Design review of a minibinder against a CENP-V/GFA domain-containing protein

The target was a CENP-V/GFA domain-containing protein from Pseudomonadota.

Target sequence: MAMQPYKGSCHCGAIQFSFEAEPFIHGIRCNCSFCAKRGTMMHLVPGAKFDIKAQEGSLGQYQWGAKTAKHYFCRNCGVTTFSEASKWPGQYIVNLGCVDGVDTFALETKVFDGKNLL

Starting binder sequence: GNNPNEPLSPAELERAMAEIQELFAQRKYAEVIDRLRALIERLERENPGAEDDIRDARIFLGFVEIMREFAQQ

Here is the predicted structure of the unmutated complex.
Amino acid sequence: MAMQPYKGSCHCGAIQFSFEAEPFIHGIRCNCSFCAKRGTMMHLVPGAKFDIKAQEGSLGQYQWGAKTAKHYFCRNCGVTTFSEASKWPGQYIVNLGCVDGVDTFALETKVFDGKNLL
Amino acid sequence: GNNPNEPLSPAELERAMAEIQELFAQRKYAEVIDRLRALIERLERENPGAEDDIRDARIFLGFVEIMREFAQQ
């Protein structure tokens, strides 16, 4: 399948982002302690064209455990937006609920076993 | 180095990672998985103190295994 452009945002619009990816046919949920509390459906996307436009002061950051990712959220509306994966492989993890045109209730869910890997 | 019974240098690890990323970009997920498993085994055997690199590689392996499932459907 061919790469296509996507746009996404938090709820209030203070954080906007764009990337290129193939159309999503599945979503990923992680079962680690952090993701269990935030409930996001996510997907790994290439970082090469990942672009972030955030209002000053709006982009919150959180890390935990072994700090394998930087988790970003909107300080104004609280919505989780994306995570910057470790340098392996220079990828982003996006909250598909923030991505325009993606219906997370229509996607089959696959589980990433973060409880045992993180 | 290139000798599988010696620790990987930082430059060799970077090169191995770049090769794996290229295979991933080409959607060669089975090859990515094989390379990651071999890299993890070598780091565990030969690189004391490489726990962070091993963890990062195991995380990527978990994601690629899921992506291979998508590609086969």
């Amino acid at each position: 399948m061919a790469m296509q452009p996507y746009k996404g945002s938090c709820h209030c619009g203070a954080i906007q982002f764009s990337f290129e990816a193939e159309p999503f046919i599945h979503g990923i949920r992680c079962n680690c302690s952090f993701c269990a509390k935030r409930g996001t459906m996510m997907h790994l996307v290439p970082g090469a064209k990942f672009d972030i436009k955030a209002q000053e002061g709006s982009l919150g950051q959180y890390q935990w455990g072994a700090k394998t990712a930087k988790h970003y959220f909107c300080r104004n509306c609280g919505v989780t937006t994306f995570s910057e994966a470790s340098k392996w492989p220079g990828q982003y993890i996006v909250n598909l609920g923030c991505v325009d045109g993606v219906d997370t209730f229509a996607l089959e869910t696959k589980v990433f076993d973060g409880k045992n890997l993180l | 180095g290139n000798n599988p019974n010696e620790p990987l240098s930082p430059a060799e690890l970077e090169r191995a990672m770049a090769e794996i990323q290229e295979l991933f970009a080409q959607r060669k997920y089975a090859e990515v998985i094989d390379r990651l498993r071999a890299l993890i085994e070598r780091l565990e055997r030969e690189n004391p103190g490489a726990e962070d690199d091993i963890r990062d590689a195991r995380i990527f392996l978990g994601f690629v295994e899921i992506m291979r499932e998508f590609a086969q459907q």

All structures and effects on binding described here were predicted by computer, and none was measured in a laboratory.

Trial 1 made the mutation F24M in the binder's first helix, and predicted binding was essentially unchanged. F24 had rested against target L44 and Q91, which methionine only grazed, suggesting that this packing contributed little. The starting design remained the template, the best design so far and the basis for the next trial.

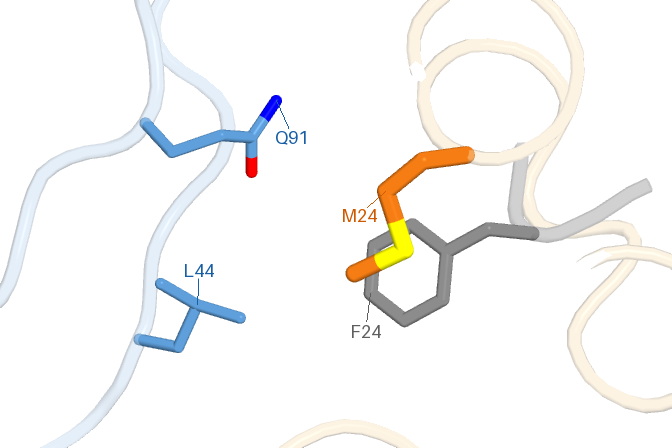
F24M beside target L44 and Q91, with the old side chain in gray, the new one in orange and target residues in blue. Here and below, any dashes link polar atoms that lie close in one sampled model; the text counts only contacts that most of the models share.

Trial 2 combined M17I, E46V and E69G, with no appreciable effect on predicted binding. Isoleucine lay against target W88 as methionine had, and binder position 46 had no lasting target contact either way. E69G removed a salt bridge to target K110, while binder M67 gained contact with target H43. These changes may have been minor or may have cancelled out, and none was kept.

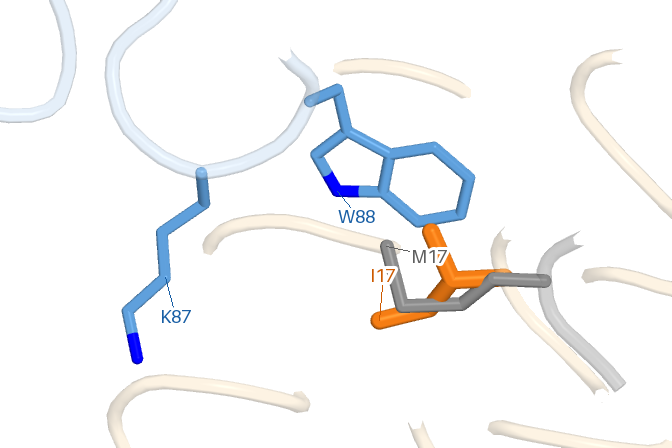
M17I beside target K87 and W88.

Trial 3 introduced F63G in the third helix, and predicted binding stayed about level. The ring's packing against target I28, L44, I93 and F112 largely vanished, and the binder shifted. Its first helix lost contacts with target W88 and P89, while binder D56 gained a salt bridge to target K87 and binder I59 a backbone hydrogen bond to target W88. The new pose may have compensated for the missing ring. The template kept F63.

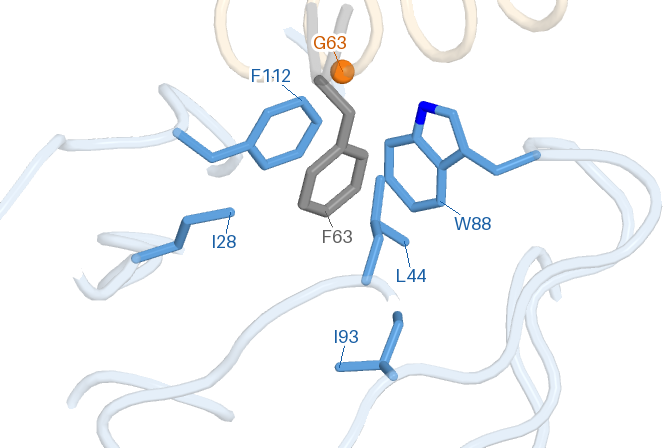
F63G among target I28, L44, W88, I93 and F112.

In trial 4, Q21N was predicted neither to boost nor to diminish binding. The shorter amide preserved the hydrogen bond to the backbone of target P89, added one to target Q91 and moved its packing from P89 to Q91. Such bonds may gain little when they merely replace bonds to water. The mutation was set aside.

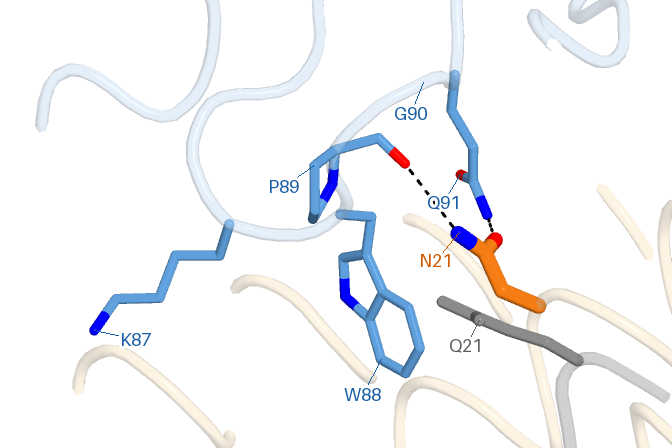
Q21N beside the target stretch from K87 to Q91.

Trial 5 brought together Q21E, I59K and Q73S, which were predicted to diminish binding greatly and were discarded. No reliable pose emerged, so only the old contacts offered clues. Binder I59 had nestled against target T68, F112 and L118, a largely nonpolar patch where a lysine charge could be costly. However, Q21E also put a charge where the binder had met target P89, so the cause remained uncertain.

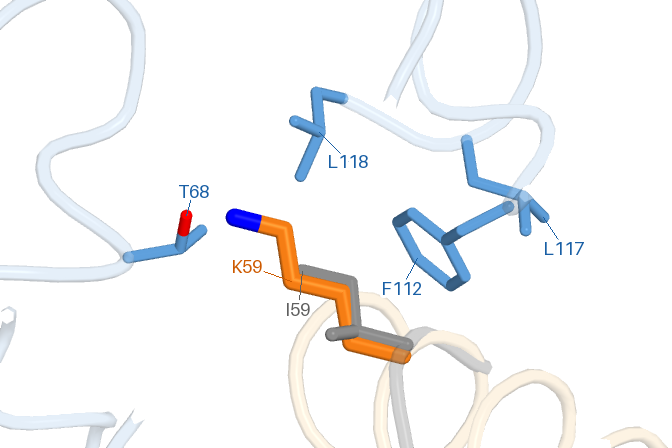
I59K laid onto the template's pose, with target T68, F112, L117 and L118.

Trial 6 made A18G, Q21S and F70H, a set that was predicted to boost binding and became the template. Binder position 18 had no lasting contact, and serine gave up the hydrogen bond to target P89. Histidine stayed against target H26 but exchanged target K110 for I25. Elsewhere, binder M17, F24 and R27 reached target K87, P46 and M3, respectively. The benefit may have come from this broader fit, though no single mutation could be credited.

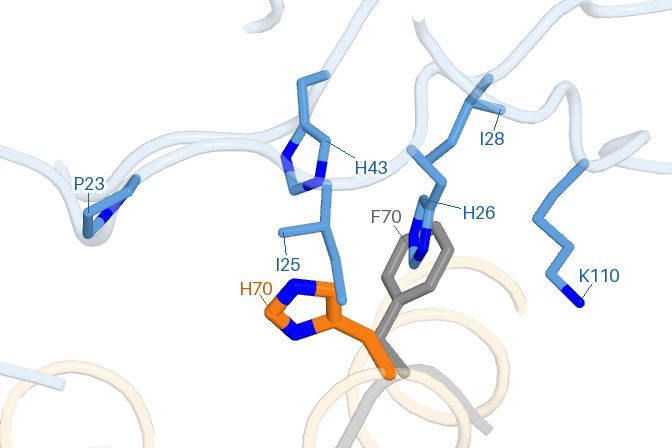
F70H near target I25, H26 and K110.

Trial 7 introduced A25F, F63Y and H70I, and the combination was predicted to boost binding. Where alanine had made no stable contact, F25 spread across target L44, V45, P46 and Q91. Y63 retained packing against target I28, L44 and F112 and added a hydrogen bond to the L44 backbone, while I70 lay against target H26 and K110. Burying more nonpolar surface was a plausible explanation, and all three mutations were carried forward.

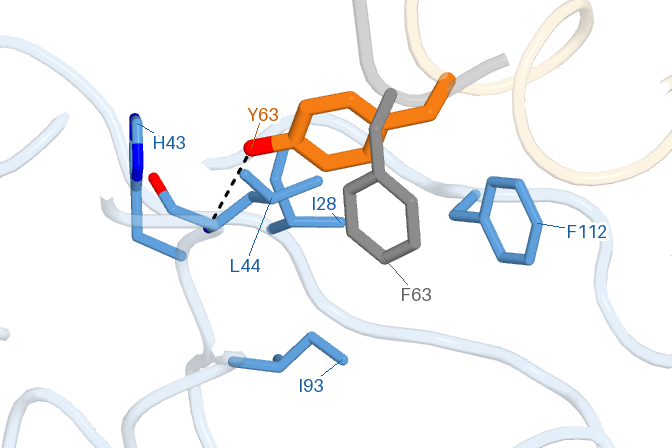
F63Y among target I28, H43, L44, I93 and F112.

Trial 8 tested Y63R, which left predicted binding much the same. Arginine lost target I28 and the backbone hydrogen bond but lay along target L44, I93 and F112, presumably using the nonpolar part of its long side chain. The tyrosine's hydrogen bond therefore appeared dispensable, although Y63 stayed in the template.

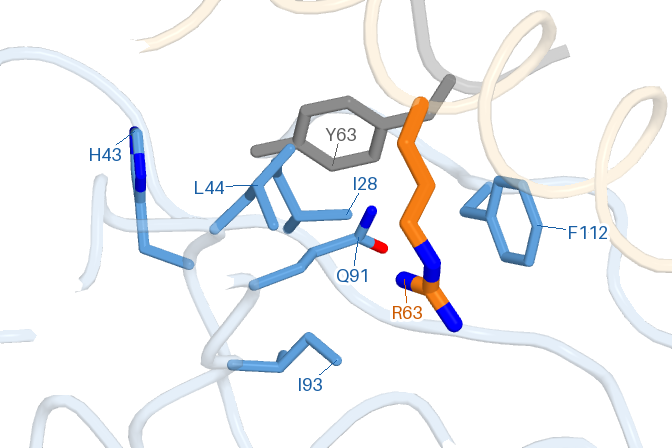
Y63R among target I28, L44, I93 and F112.

In trial 9, M67Y alone was predicted to boost binding. Methionine had leaned on target H26, whereas tyrosine fitted against target I28, H43 and L44 and formed hydrogen bonds to H43 and the L44 backbone. The site seemed to suit a ring that covered nonpolar surface while delivering a hydroxyl to polar partners. Binder I66 also regained target I28, and binder E69 formed a salt bridge with target K110, although some packing around target K87 and W88 was lost. Y67 joined the template.

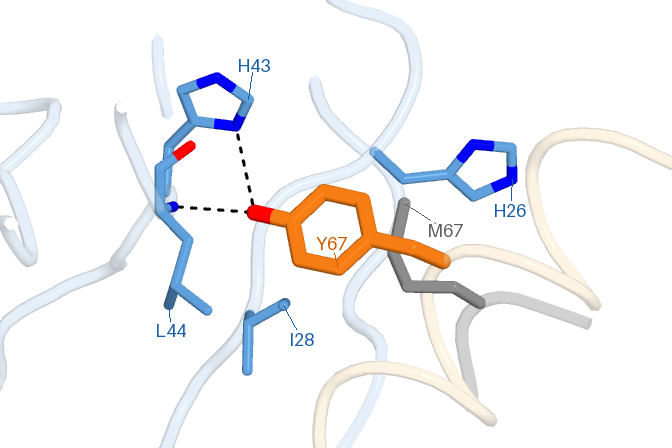
M67Y beside target H26, I28, H43 and L44.

Trial 10 combined M17A, G62M and Y63W and was predicted to diminish binding. Alanine still met target W88, M62 reached target F112, D113 and L117, and tryptophan added target I93 to the tyrosine's partners. The contacts did not explain the decline, though bulkier neighbors at 62 and 63 might have crowded the interface. The template was retained.

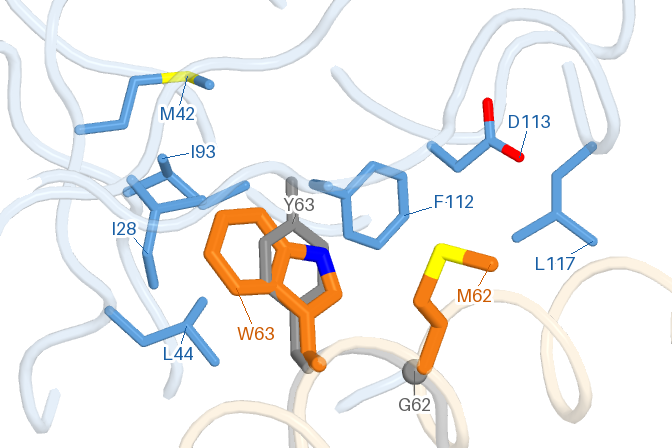
Y63W and G62M with target I28, M42, L44, I93, F112, D113 and L117.

Trial 11 made F24D, R58K and I66L, which were predicted to diminish binding sharply and were not kept. K58 only brushed target L117, as arginine had, and L66 retained target I28, K110 and F112. Aspartate lost the contact between binder F24 and target L44, and binder Y67 lost its bond to that residue's backbone. Since methionine had earlier been tolerated at 24, a charge near this nonpolar surface was a reasonable suspect, but it was not tested alone.

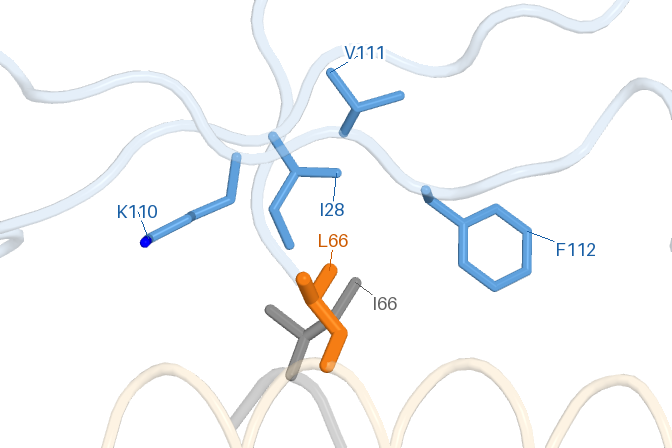
I66L beside target I28, K110, V111 and F112.

With I66L, Y67D and E69D, trial 12 was predicted to diminish binding by a wide margin. Leucine again preserved its position's partners. D67 merely skimmed target H26, giving up the tyrosine's packing and hydrogen bonds, and the shorter D69 no longer paired with target K110. Losing Y67 probably mattered most, given trial 9, although I66L had also been part of the preceding large decline. The template stood.

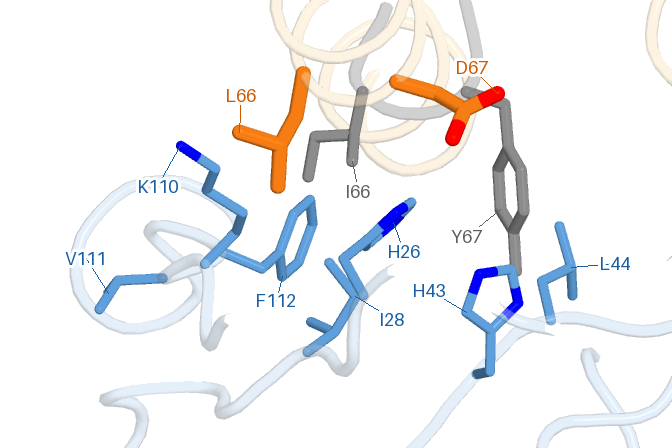
I66L and Y67D with target H26, I28, H43, L44, K110 and F112.

Trial 13 applied F25A, Y63F and Y67M, and these returns to the starting residues were predicted to diminish binding. Alanine let go of target P46 and Q91, F63 lost target I28 and M42, and methionine touched target H43 without the tyrosine's hydrogen bonds. Renewed packing around target K87 and W88 apparently did not make up the difference, and the set was dropped.

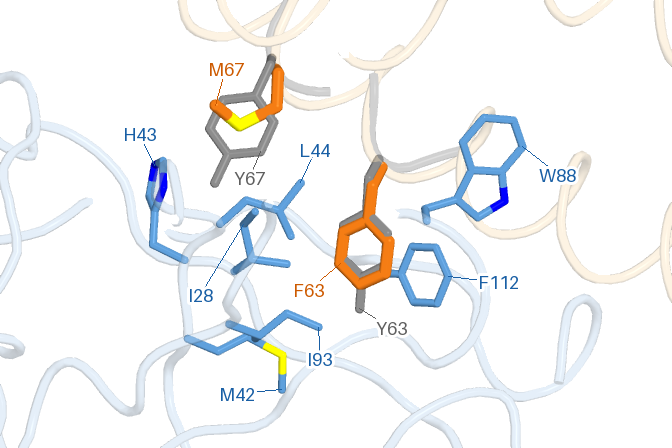
Y63F and Y67M among target I28, M42, H43, L44, I93 and F112.

In trial 14, R58K, I66A and Y67K were together predicted to diminish binding. K58 settled against target L117, but A66 and K67 each held on to target I28 alone, and binder Y63 lost target F112. Thinner packing along the third helix and the missing Y67 hydrogen bonds were the likely costs. None of these mutations was adopted.

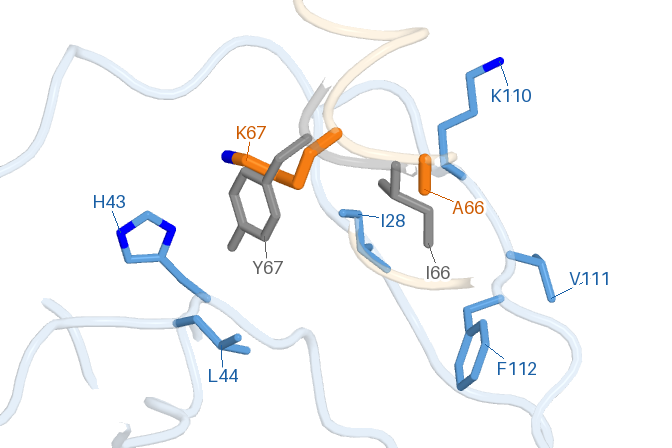
Y67K and I66A with target I28, H43, L44, K110 and F112.

Trial 15 tested G18A, F25L and Y63M, a combination predicted to diminish binding. A18 made no lasting contact, and leucine preserved the packing against target P46 and Q91. Methionine retained target L44 and F112 but lost I28 and M42, and a salt bridge between binder D53 and target K87 disappeared. Because glycine and arginine had been tolerated at 63 in earlier templates, the lost ring was not a sure explanation. The template did not change.

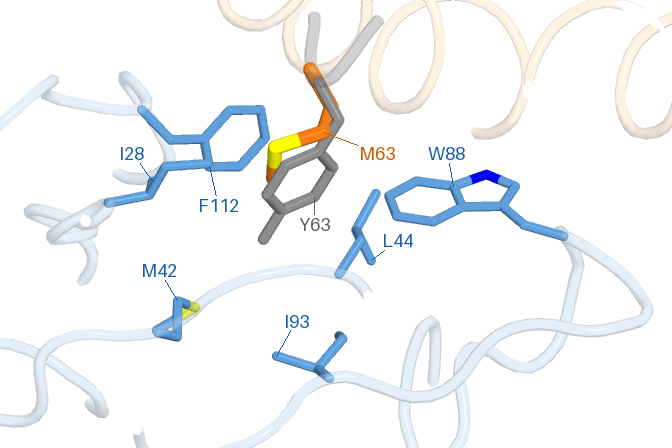
Y63M among target I28, M42, L44 and F112.

Trial 16 introduced S9T, V32T and G62S, which were predicted to boost binding and entered the template. Binder positions 9 and 32 had no stable target contact before or after. Serine sat against target F112, which glycine had scarcely reached. A small side chain may have filled a gap or steadied the helix, but indirect effects of the threonines could not be excluded.

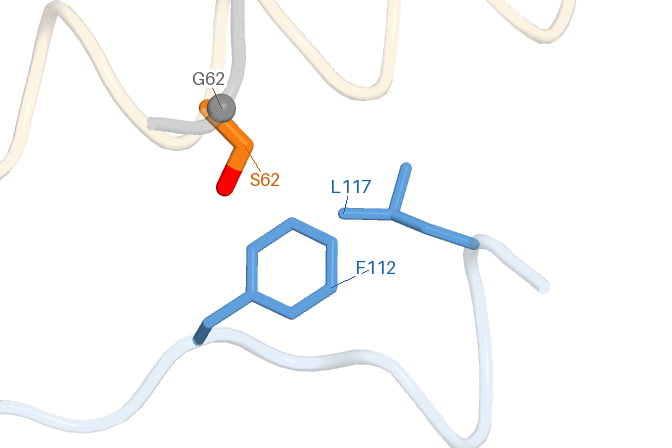
G62S beside target F112 and L117.

Trial 17 made S21F, D56T and R58I, and the set was predicted to diminish binding severely. Phenylalanine replaced the serine's hydrogen bond to target Q91 with packing against W88 and Q91. T56 touched target K87 and W88 but lacked the backbone hydrogen bond to W88, while position 58 still only grazed target L117. Binder F60 also lost target W88, and binder E69 its salt bridge. The mutations may have disturbed the fit around the target's W88 loop, and they were discarded.

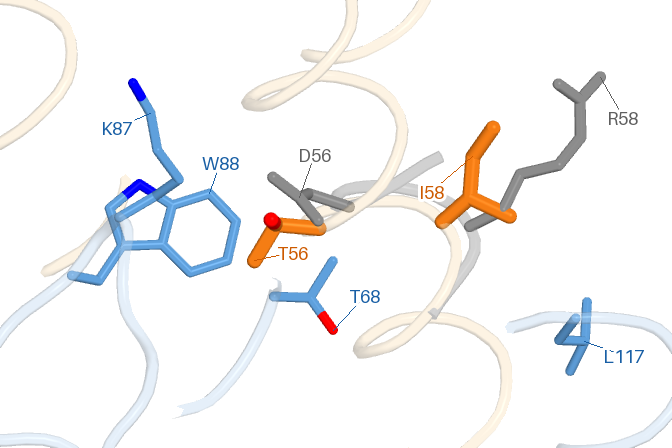
D56T and R58I with target T68, K87, W88 and L117.

The best design overall came from trial 16 and was predicted to bind far better than the start. It carried S9T, A18G, Q21S, A25F, V32T, G62S, F63Y, M67Y and F70I.

Final binder sequence: GNNPNEPLTPAELERAMGEISELFFQRKYAETIDRLRALIERLERENPGAEDDIRDARIFLSYVEIYREIAQQ

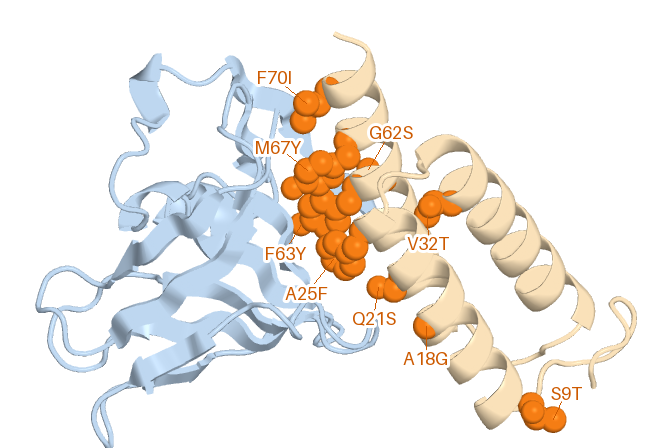
The final complex, with the target in pale blue, the binder in pale orange and side chains that differ from the start as orange spheres.

The predictions favored a binder whose third helix covered the target's nonpolar surface around I28, L44 and F112, using I59, Y63, I66 and Y67. Tyrosine at 67 had the clearest support, as a single mutation that added both packing and hydrogen bonds at target H43 and L44. Binder position 63 was more tolerant, at least before Y67 arrived. An aromatic residue at 25 and small residues at 21 and 62 were favored only as parts of combinations. Around target W88, the preferred design kept nonpolar M17, I20, L36 and F60, supported by hydrogen bonds from binder S21 and D56. Binder R27, D53 and E69 matched the charges of target E22, K87 and K110, respectively.

The predictions disfavored combinations that placed a charge at binder position 24, 59 or 67, replaced I66, enlarged 62 and 63 together, or swapped S21 and D56 for less polar residues. Each of these cautions came from grouped mutations, so the individual causes remained unproven.